The target is a translation factor from Thermococcus sp., possibly a single domain of it.

Target sequence: MGLLRRIFGGKRGGLEPGRPTGQIEVLEQCEGGKNHLRVRVLDGLVYPGYRVSKKGRMPIRRLMMKGREVDFAVEGDIVDVILDGELDAKAGDTLKVYIV

Starting nanobody, numbered sequentially along the chain: QVQLQESGGGLVQAGGSLRLSCAASGSSVSDLMMGWYRQAPGKQRELVAHSPLGVASAYADSVKGRFTISRDNAKNTVYLQMNSLKPEDTAVYYCNAIDLLGDDGFAKYWGQGTQVTVSS

In silico complex, binder last:
Amino acid sequence: MGLLRRIFGGKRGGLEPGRPTGQIEVLEQCEGGKNHLRVRVLDGLVYPGYRVSKKGRMPIRRLMMKGREVDFAVEGDIVDVILDGELDAKAGDTLKVYIV
Amino acid sequence: QVQLQESGGGLVQAGGSLRLSCAASGSSVSDLMMGWYRQAPGKQRELVAHSPLGVASAYADSVKGRFTISRDNAKNTVYLQMNSLKPEDTAVYYCNAIDLLGDDGFAKYWGQGTQVTVSS
Repeated sequence: MGLLRRIFGGKRGGLEPGRPTGQIEVLEQCEGGKNHLRVRVLDGLVYPGYRVSKKGRMPIRRLMMKGREVDFAVEGDIVDVILDGELDAKAGDTLKVYIV
Repeated sequence: QVQLQESGGGLVQAGGSLRLSCAASGSSVSDLMMGWYRQAPGKQRELVAHSPLGVASAYADSVKGRFTISRDNAKNTVYLQMNSLKPEDTAVYYCNAIDLLGDDGFAKYWGQGTQVTVSS
């Protein structure tokens, strides 16, 4: 009954636009595919399984810091975000993070 | 407005266990992202354990396997079970709540902290 119901609008089925849990600034789109961003967390919290939004919501597969997988990133952290698909993002972009 | 009150801190020998409690009022913990942070003297405050919404709880590498965050919605309380404590765990522990319904961002709430001291 808690926050997920409020985010999804109780009576509506499926995924609905939610409120962001965080905000990130893209520092660079790292080499390889378009699924690896280096970002600064501007506000809030970032977790694997949450989604980064620019044109749609792309799930975060993993977070990496200093070559190690981490469970979360917080305001002020610089972290590598590994996505479950491609996201066309450029340095300077500000993206929001959502639970769904 | 959310108010948070930590309890359960104290002095414990290395290898021991301690359970911290964070009682919330003003909103249901089931509606909040709840977490525990700690700050040792001369160091920056760090997130130790977090119970986000929609995904599993997360832990700093230094406490994985030893610490567990949990919720008791009936008591509107969040716990941090700390096992196998080490002197390096000595810090002030702070409860944190984030309410995503803030108009211009997240409404963030902090407790006043509870001291945990682990002696060798």

The structures and binding effects described here are all computational predictions, and none comes from an experiment.

## A58L

Would you expect A58L to loosen the nanobody's predicted hold on the target? Yes, it loosens. The binder's Ala58, in CDR2, rests against the target's Tyr47, Asp71 and Phe72. With leucine there, the complex cannot be modelled reliably, perhaps because the branched side chain needs more room than those neighbours leave. The starting design remains the baseline, the best design so far.

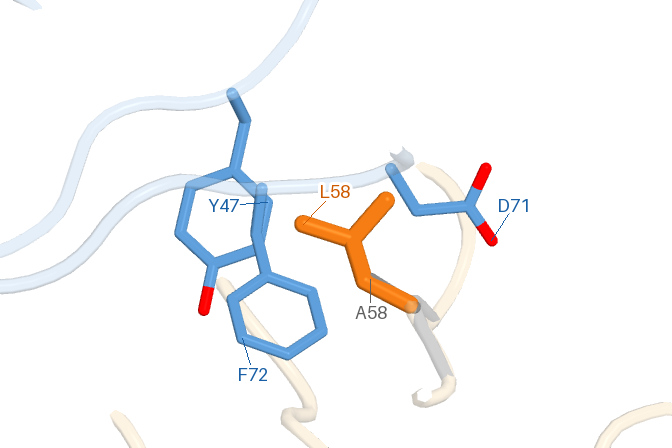
A58L, laid onto the earlier design's pose beside the target's Tyr47, Asp71 and Phe72, with the old side chain gray, the new one orange and target residues blue. Each close-up shows one of several predicted models, with close polar atoms joined by dashes; the text counts only contacts that most of the models share.

## A58H

Would trading the baseline for the A58H variant improve predicted binding? No, it is a setback. Histidine offers a polar ring where alanine meets the target's Tyr47, Asp71 and Phe72, but the binding geometry again becomes uncertain. Leucine and histidine differ in chemistry and both outsize alanine, which suggests that space is the constraint.

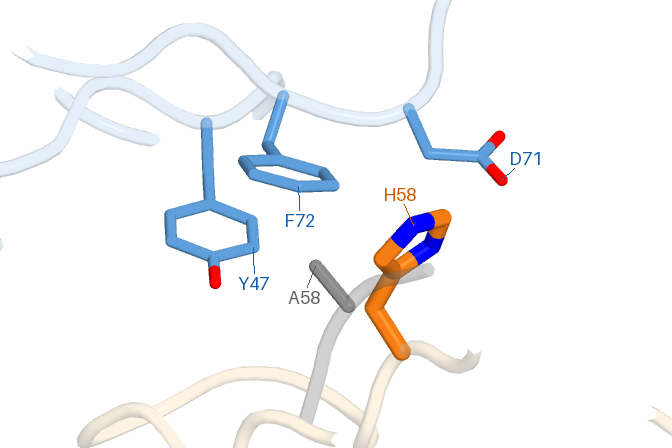
A58H beside the target's Tyr47, Asp71 and Phe72.

## A56P

Up, down or flat: where does A56P take predicted binding? Flat. Neither alanine nor proline keeps a steady contact with the target from this CDR2 position. Elsewhere, the binder's Leu100 gains a backbone hydrogen bond to the target's Arg19, without evident benefit, and the baseline stays.

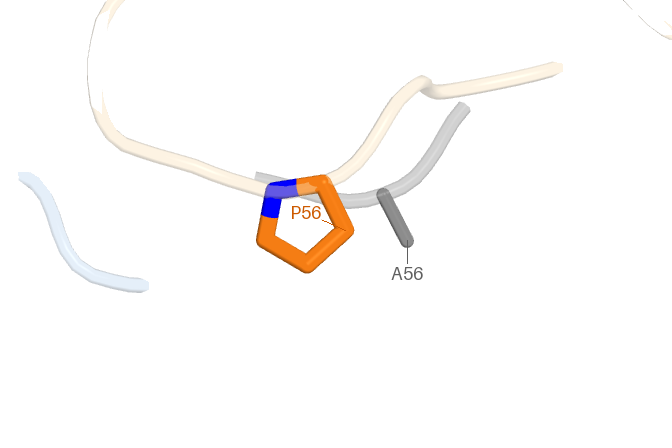
A56P, with no target residue close enough to be drawn.

## F106Y

Should F106Y weaken the modelled grip? Yes, it does. The binder's Phe106, in CDR3, lies across the target's Pro20, Thr21, Gly22, Asp43 and Gly44. Tyrosine adds only a hydroxyl, yet no dependable placement of the binder emerges. One possibility is that a polar group at the ring's tip gives up water without finding a partner. Phenylalanine stays.

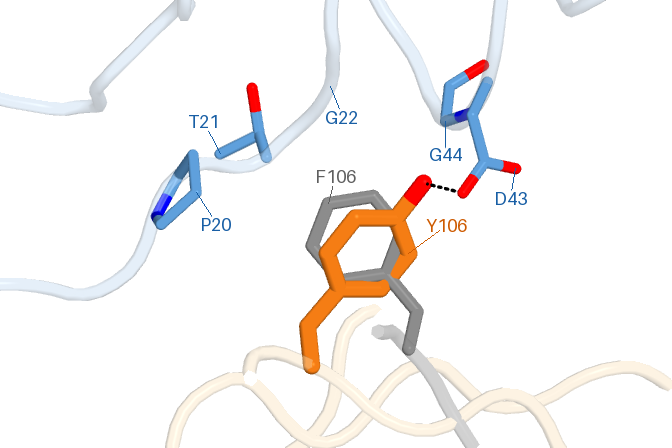
F106Y beside the target's Pro20, Thr21, Gly22, Asp43 and Gly44.

## G54F, A58G and L101W

Would a variant combining G54F, A58G and L101W beat the baseline in predicted binding? Yes, it is an improvement. In CDR2, the binder's Gly54 only grazes the target's Ile99, whereas Phe54 settles against both Ile7 and Ile99, a natural hydrophobic match. The binder's Gly58 gives up alanine's contact with the target's Tyr47 and just brushes Asp71 and Phe72.

In CDR3, the binder's Leu101 leans on the target's Arg6, while Trp101 meets Arg19 instead. Tryptophan's broad ring is generally a good partner for arginine. Because the swaps arrive together, none can be given the credit alone, and all three enter the baseline.

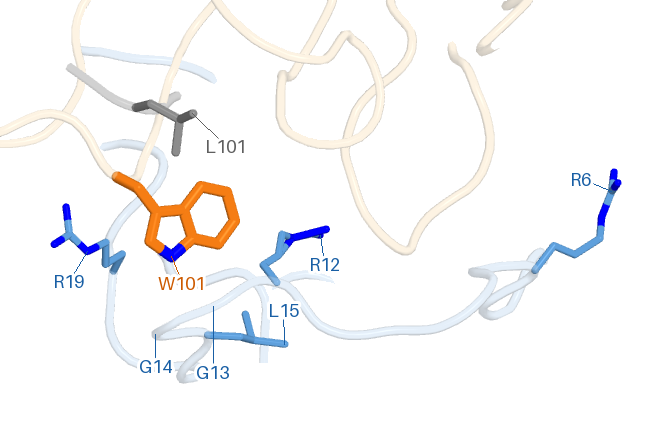
L101W beside the target's Arg6, Arg12, Gly13, Gly14, Leu15 and Arg19.

## S30P

Does S30P send predicted binding up, down or nowhere? Up. This CDR1 position has no lasting contact with the target as serine or as proline, so contacts do not explain the gain. Proline restricts the backbone and may help hold the loop in a useful shape. Pro30 joins the baseline.

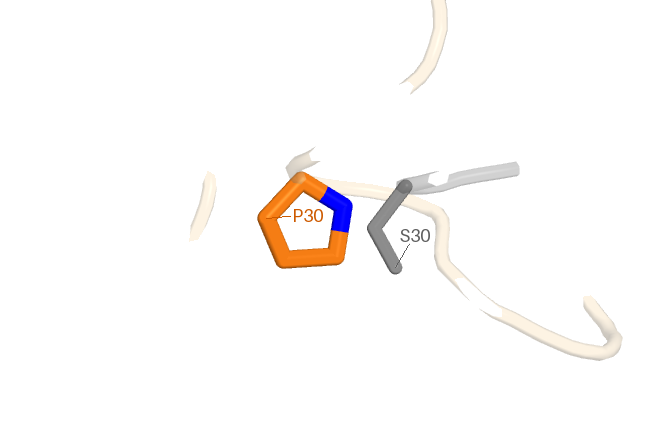
S30P, with no target residue near enough to be drawn.

## L53T

Would you expect L53T to loosen the computed hold? Yes, and by a lot. The binder's Leu53, in CDR2, makes a backbone hydrogen bond to the target's Tyr50 and nestles against Ile99. With threonine, the model cannot settle on how the proteins meet. Shorter, polar and branched close to the backbone, threonine probably cannot reproduce leucine's fit, and the swap is dropped.

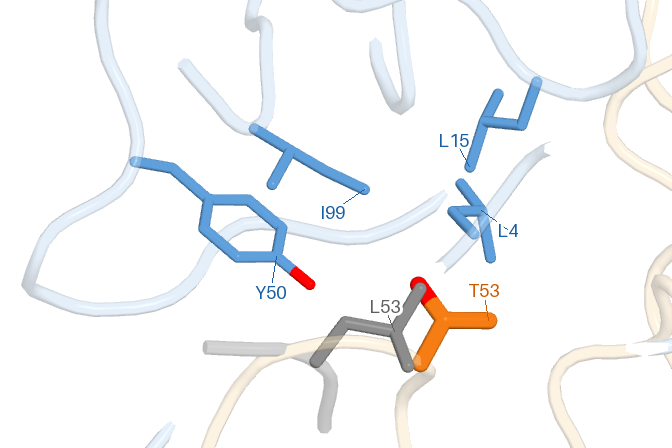
L53T beside the target's Leu4, Leu15, Tyr50 and Ile99.

## F54Y

Would moving to the F54Y variant improve the predicted interaction? No, it is a lateral change. In the current baseline the binder's Phe54 contacts the target's Ile99, and Tyr54 contacts both Ile7 and Ile99. Either ring can cover this hydrophobic surface, and the hydroxyl seems to matter little. The baseline keeps Phe54.

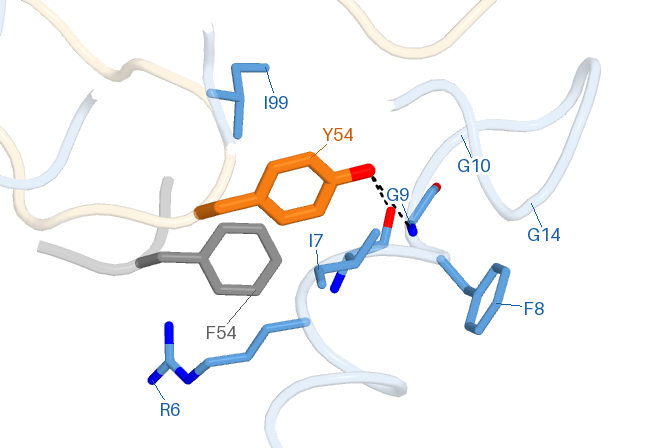
F54Y with nearby target residues, including Arg6, Ile7, Phe8 and Ile99.

## P52W, V55W and S57N

Up, down or flat: what do P52W, V55W and S57N together do to predicted binding? Down, steeply. In the binder's CDR2, Pro52 sits against the target's Tyr47, Val55 against Tyr47, Gly49 and Tyr50, and Ser57 at the fringe of Asp71. The variant yields no trustworthy arrangement of the complex. Two tryptophans plausibly overfill a surface suited to compact residues, though no single swap can be blamed. None is kept.

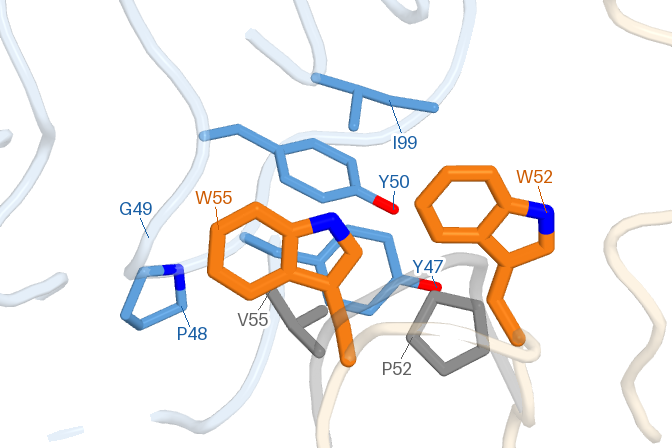
V55W and P52W, laid onto the earlier design's pose beside the target's Tyr47, Pro48, Gly49, Tyr50 and Ile99.

## Y59V, D103Y and G105L

Should Y59V, D103Y and G105L together weaken the modelled grip? Yes, severely. The binder's Tyr59, in CDR2, forms a backbone hydrogen bond to the target's Asp71. In its CDR3, Asp103 has no steady partner and Gly105 skims the target's Arg19. After the swaps, the binder's placement is too uncertain to read contacts from. Altered loop shapes could be responsible, but the effects cannot be separated, and all three are discarded.

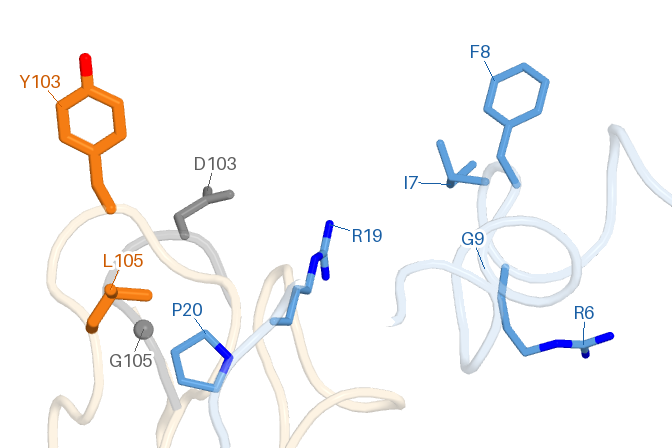
D103Y and G105L with nearby target residues, including Arg6, Ile7, Arg19 and Pro20.

## L53Y

Would the L53Y variant improve on the baseline's predicted binding? No, it is a major setback. The binder's Tyr53 keeps leucine's backbone hydrogen bond to the target's Tyr50 and its contact with Ile99, and also reaches Leu3. Elsewhere, the binder's Asp31 gains a salt bridge to the target's Arg6, and its Trp101 shifts from the target's Arg12 to Arg19.

These contacts do not account for the drop. Since both threonine and tyrosine fare badly, the site seems to need leucine's particular shape, and Leu53 stays.

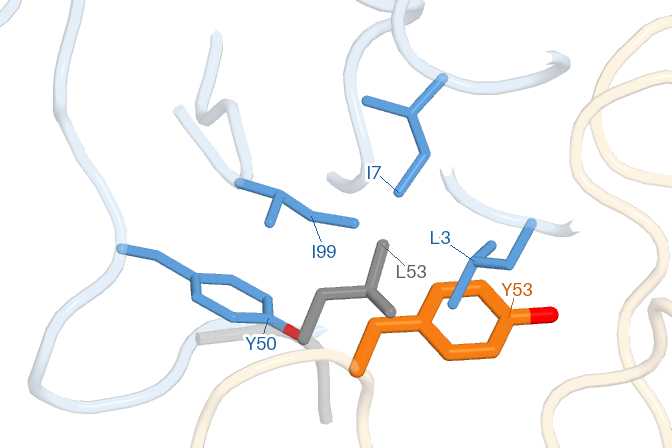
L53Y beside the target's Leu3, Ile7, Tyr50 and Ile99.

## M33Q

Does M33Q move predicted binding up, down or not at all? Down, sharply. The binder's Met33, in CDR1, lies against the target's Tyr50. Glutamine replaces that nonpolar contact with a hydrogen bond to the same residue, and the binder's Trp101 loses touch with the target's Arg12. The new bond may not repay the cost of taking an amide out of water, so methionine is retained.

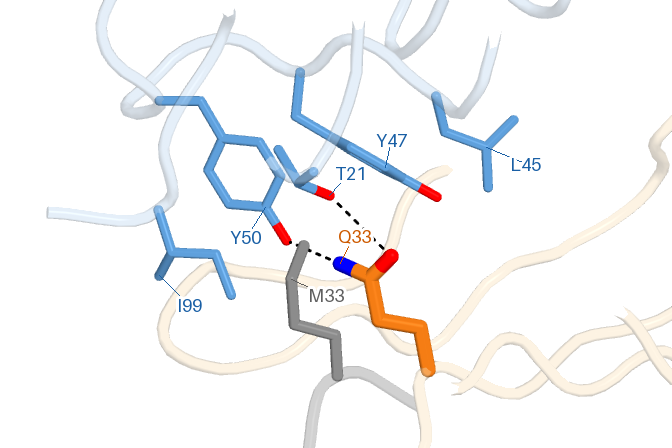
M33Q beside the target's Thr21, Leu45, Tyr47, Tyr50 and Ile99.

## F106W

Would you expect F106W to loosen the computed hold? No, the hold is about the same. Like phenylalanine, the binder's Trp106 covers the target's Pro20, Thr21, Asp43 and Gly44. It adds contact with Gly22 and a hydrogen bond to the backbone of Pro20, while the binder's Trp101 parts from the target's Arg12. A larger ring is tolerated, so tyrosine's earlier trouble probably lies in where its hydroxyl points. The baseline keeps Phe106.

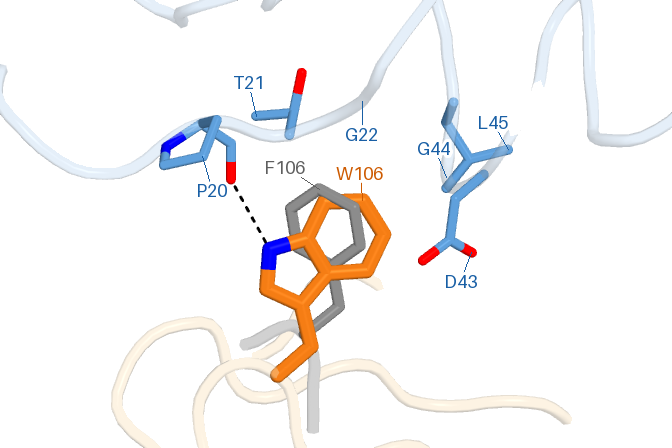
F106W beside the target's Pro20, Thr21, Gly22, Asp43, Gly44 and Leu45.

## D31L

Would exchanging the baseline for the D31L variant improve predicted binding? No, it is a large step back. The binder's Asp31, in CDR1, contacts the target's Arg12 in the baseline and forms a salt bridge with Arg6 in the starting design. With leucine, no convincing complex is modelled. Removing a negative charge beside these arginines is a likely cause, and aspartate stays.

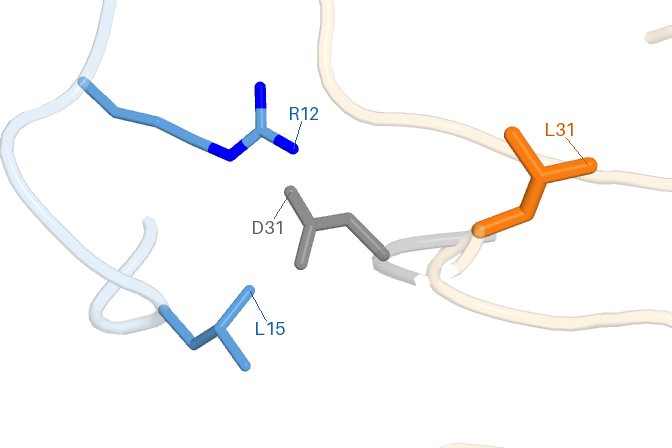
D31L, laid onto the earlier design's pose beside the target's Arg12 and Leu15.

## M33I

Up, down or flat: how does M33I affect predicted binding? Down, by a wide margin. Isoleucine keeps the position hydrophobic, but the contact that the binder's Met33 makes with the target's Tyr50 gives way to an ill-defined complex. Taken with the glutamine result, this suggests a need for a side chain that is both nonpolar and flexible. The baseline is unchanged.

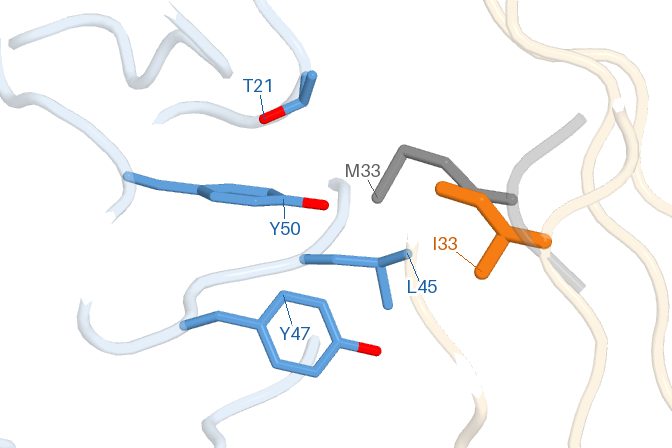
M33I beside the target's Thr21, Leu45, Tyr47 and Tyr50.

## G102P

Should G102P weaken the modelled grip? No, it is essentially unchanged. The binder's Gly102, in CDR3, makes a backbone hydrogen bond to the target's Arg19, and Pro102 preserves it. The loop apparently accepts a stiffer residue here without profiting from it, so glycine remains.

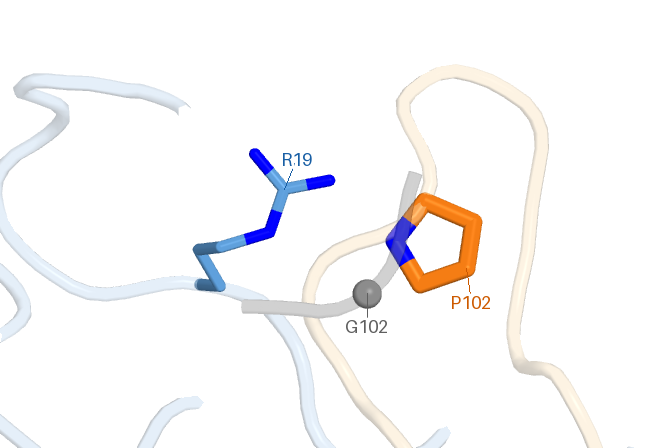
G102P beside the target's Arg19.

## G105P

Would the G105P variant improve on the baseline's predicted binding? Yes, it is an improvement. The binder's Gly105 only skims the target's Arg19, and Pro105 lightly brushes Arg19 and Pro20. Meanwhile, the binder's Trp101 loses its contact with the target's Arg12, and its Lys108 loses a salt bridge to the target's Asp43. Contacts offer little explanation for the gain, which may come from proline steadying CDR3. The swap is carried forward.

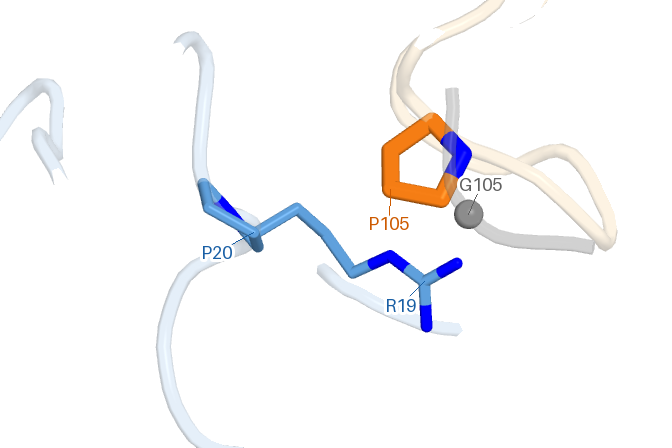
G105P beside the target's Arg19 and Pro20.

## The resulting design

The best design overall carries S30P, G54F, A58G, L101W and G105P. Its interface is modelled with confidence, and it is predicted to bind far better than the starting nanobody.

Final sequence: QVQLQESGGGLVQAGGSLRLSCAASGSSVPDLMMGWYRQAPGKQRELVAHSPLFVASGYADSVKGRFTISRDNAKNTVYLQMNSLKPEDTAVYYCNAIDLWGDDPFAKYWGQGTQVTVSS

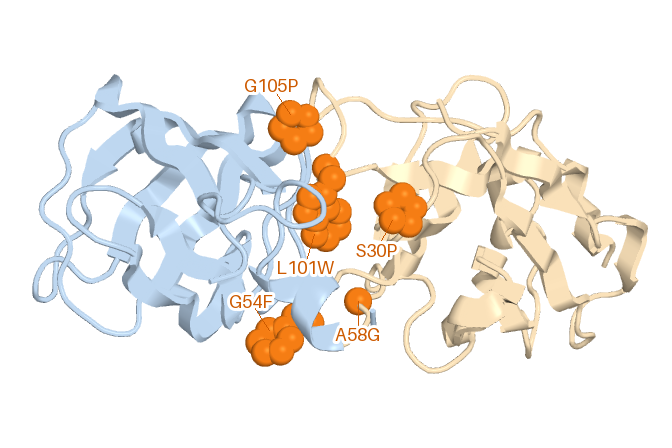
The whole final complex, with the target pale blue, the binder pale orange and the side chains that differ from the start as orange spheres.

## What this target wants

The predictions favor a closely fitted, largely hydrophobic CDR2. The binder's His50, Pro52 and Val55 gather around the target's Tyr47, with His50 hydrogen bonding to it. Binder position 53 prefers leucine, beside the target's Tyr50 and Ile99, and position 54 accepts phenylalanine or tyrosine against the target's Ile7 and Ile99. Position 58 does best kept small.

In CDR3, the models favor phenylalanine or tryptophan at binder position 106, over the target's Pro20 to Gly22 and Asp43. The binder's Ile98 and Leu100 meet the target's Leu45 and Thr21, respectively. Its Trp101, adopted alongside other swaps, ends up against the target's Arg6 and Gly10, although its partners vary between models.

In CDR1, the predictions favor aspartate at 31, near the target's Arg6, and methionine at 33, even though Met33 is not among the final model's contacts. That model also pairs the binder's Asp61, Lys64 and Lys108 with the target's Arg68, Asp71 and Glu75, respectively, in salt bridges that no swap tests. Proline is favored at binder positions 30 and 105, where direct contact is absent or slight, but brings nothing at 56 or 102.

The predictions argue against bulk at binder position 58, threonine or tyrosine at 53, glutamine or isoleucine at 33, leucine at 31 and tyrosine at 106. They also discourage crowding 52 and 55 with tryptophans, although that evidence comes from a combined variant. On this target, they favor preserving a close fit over simply adding contacts or hydrogen bonds.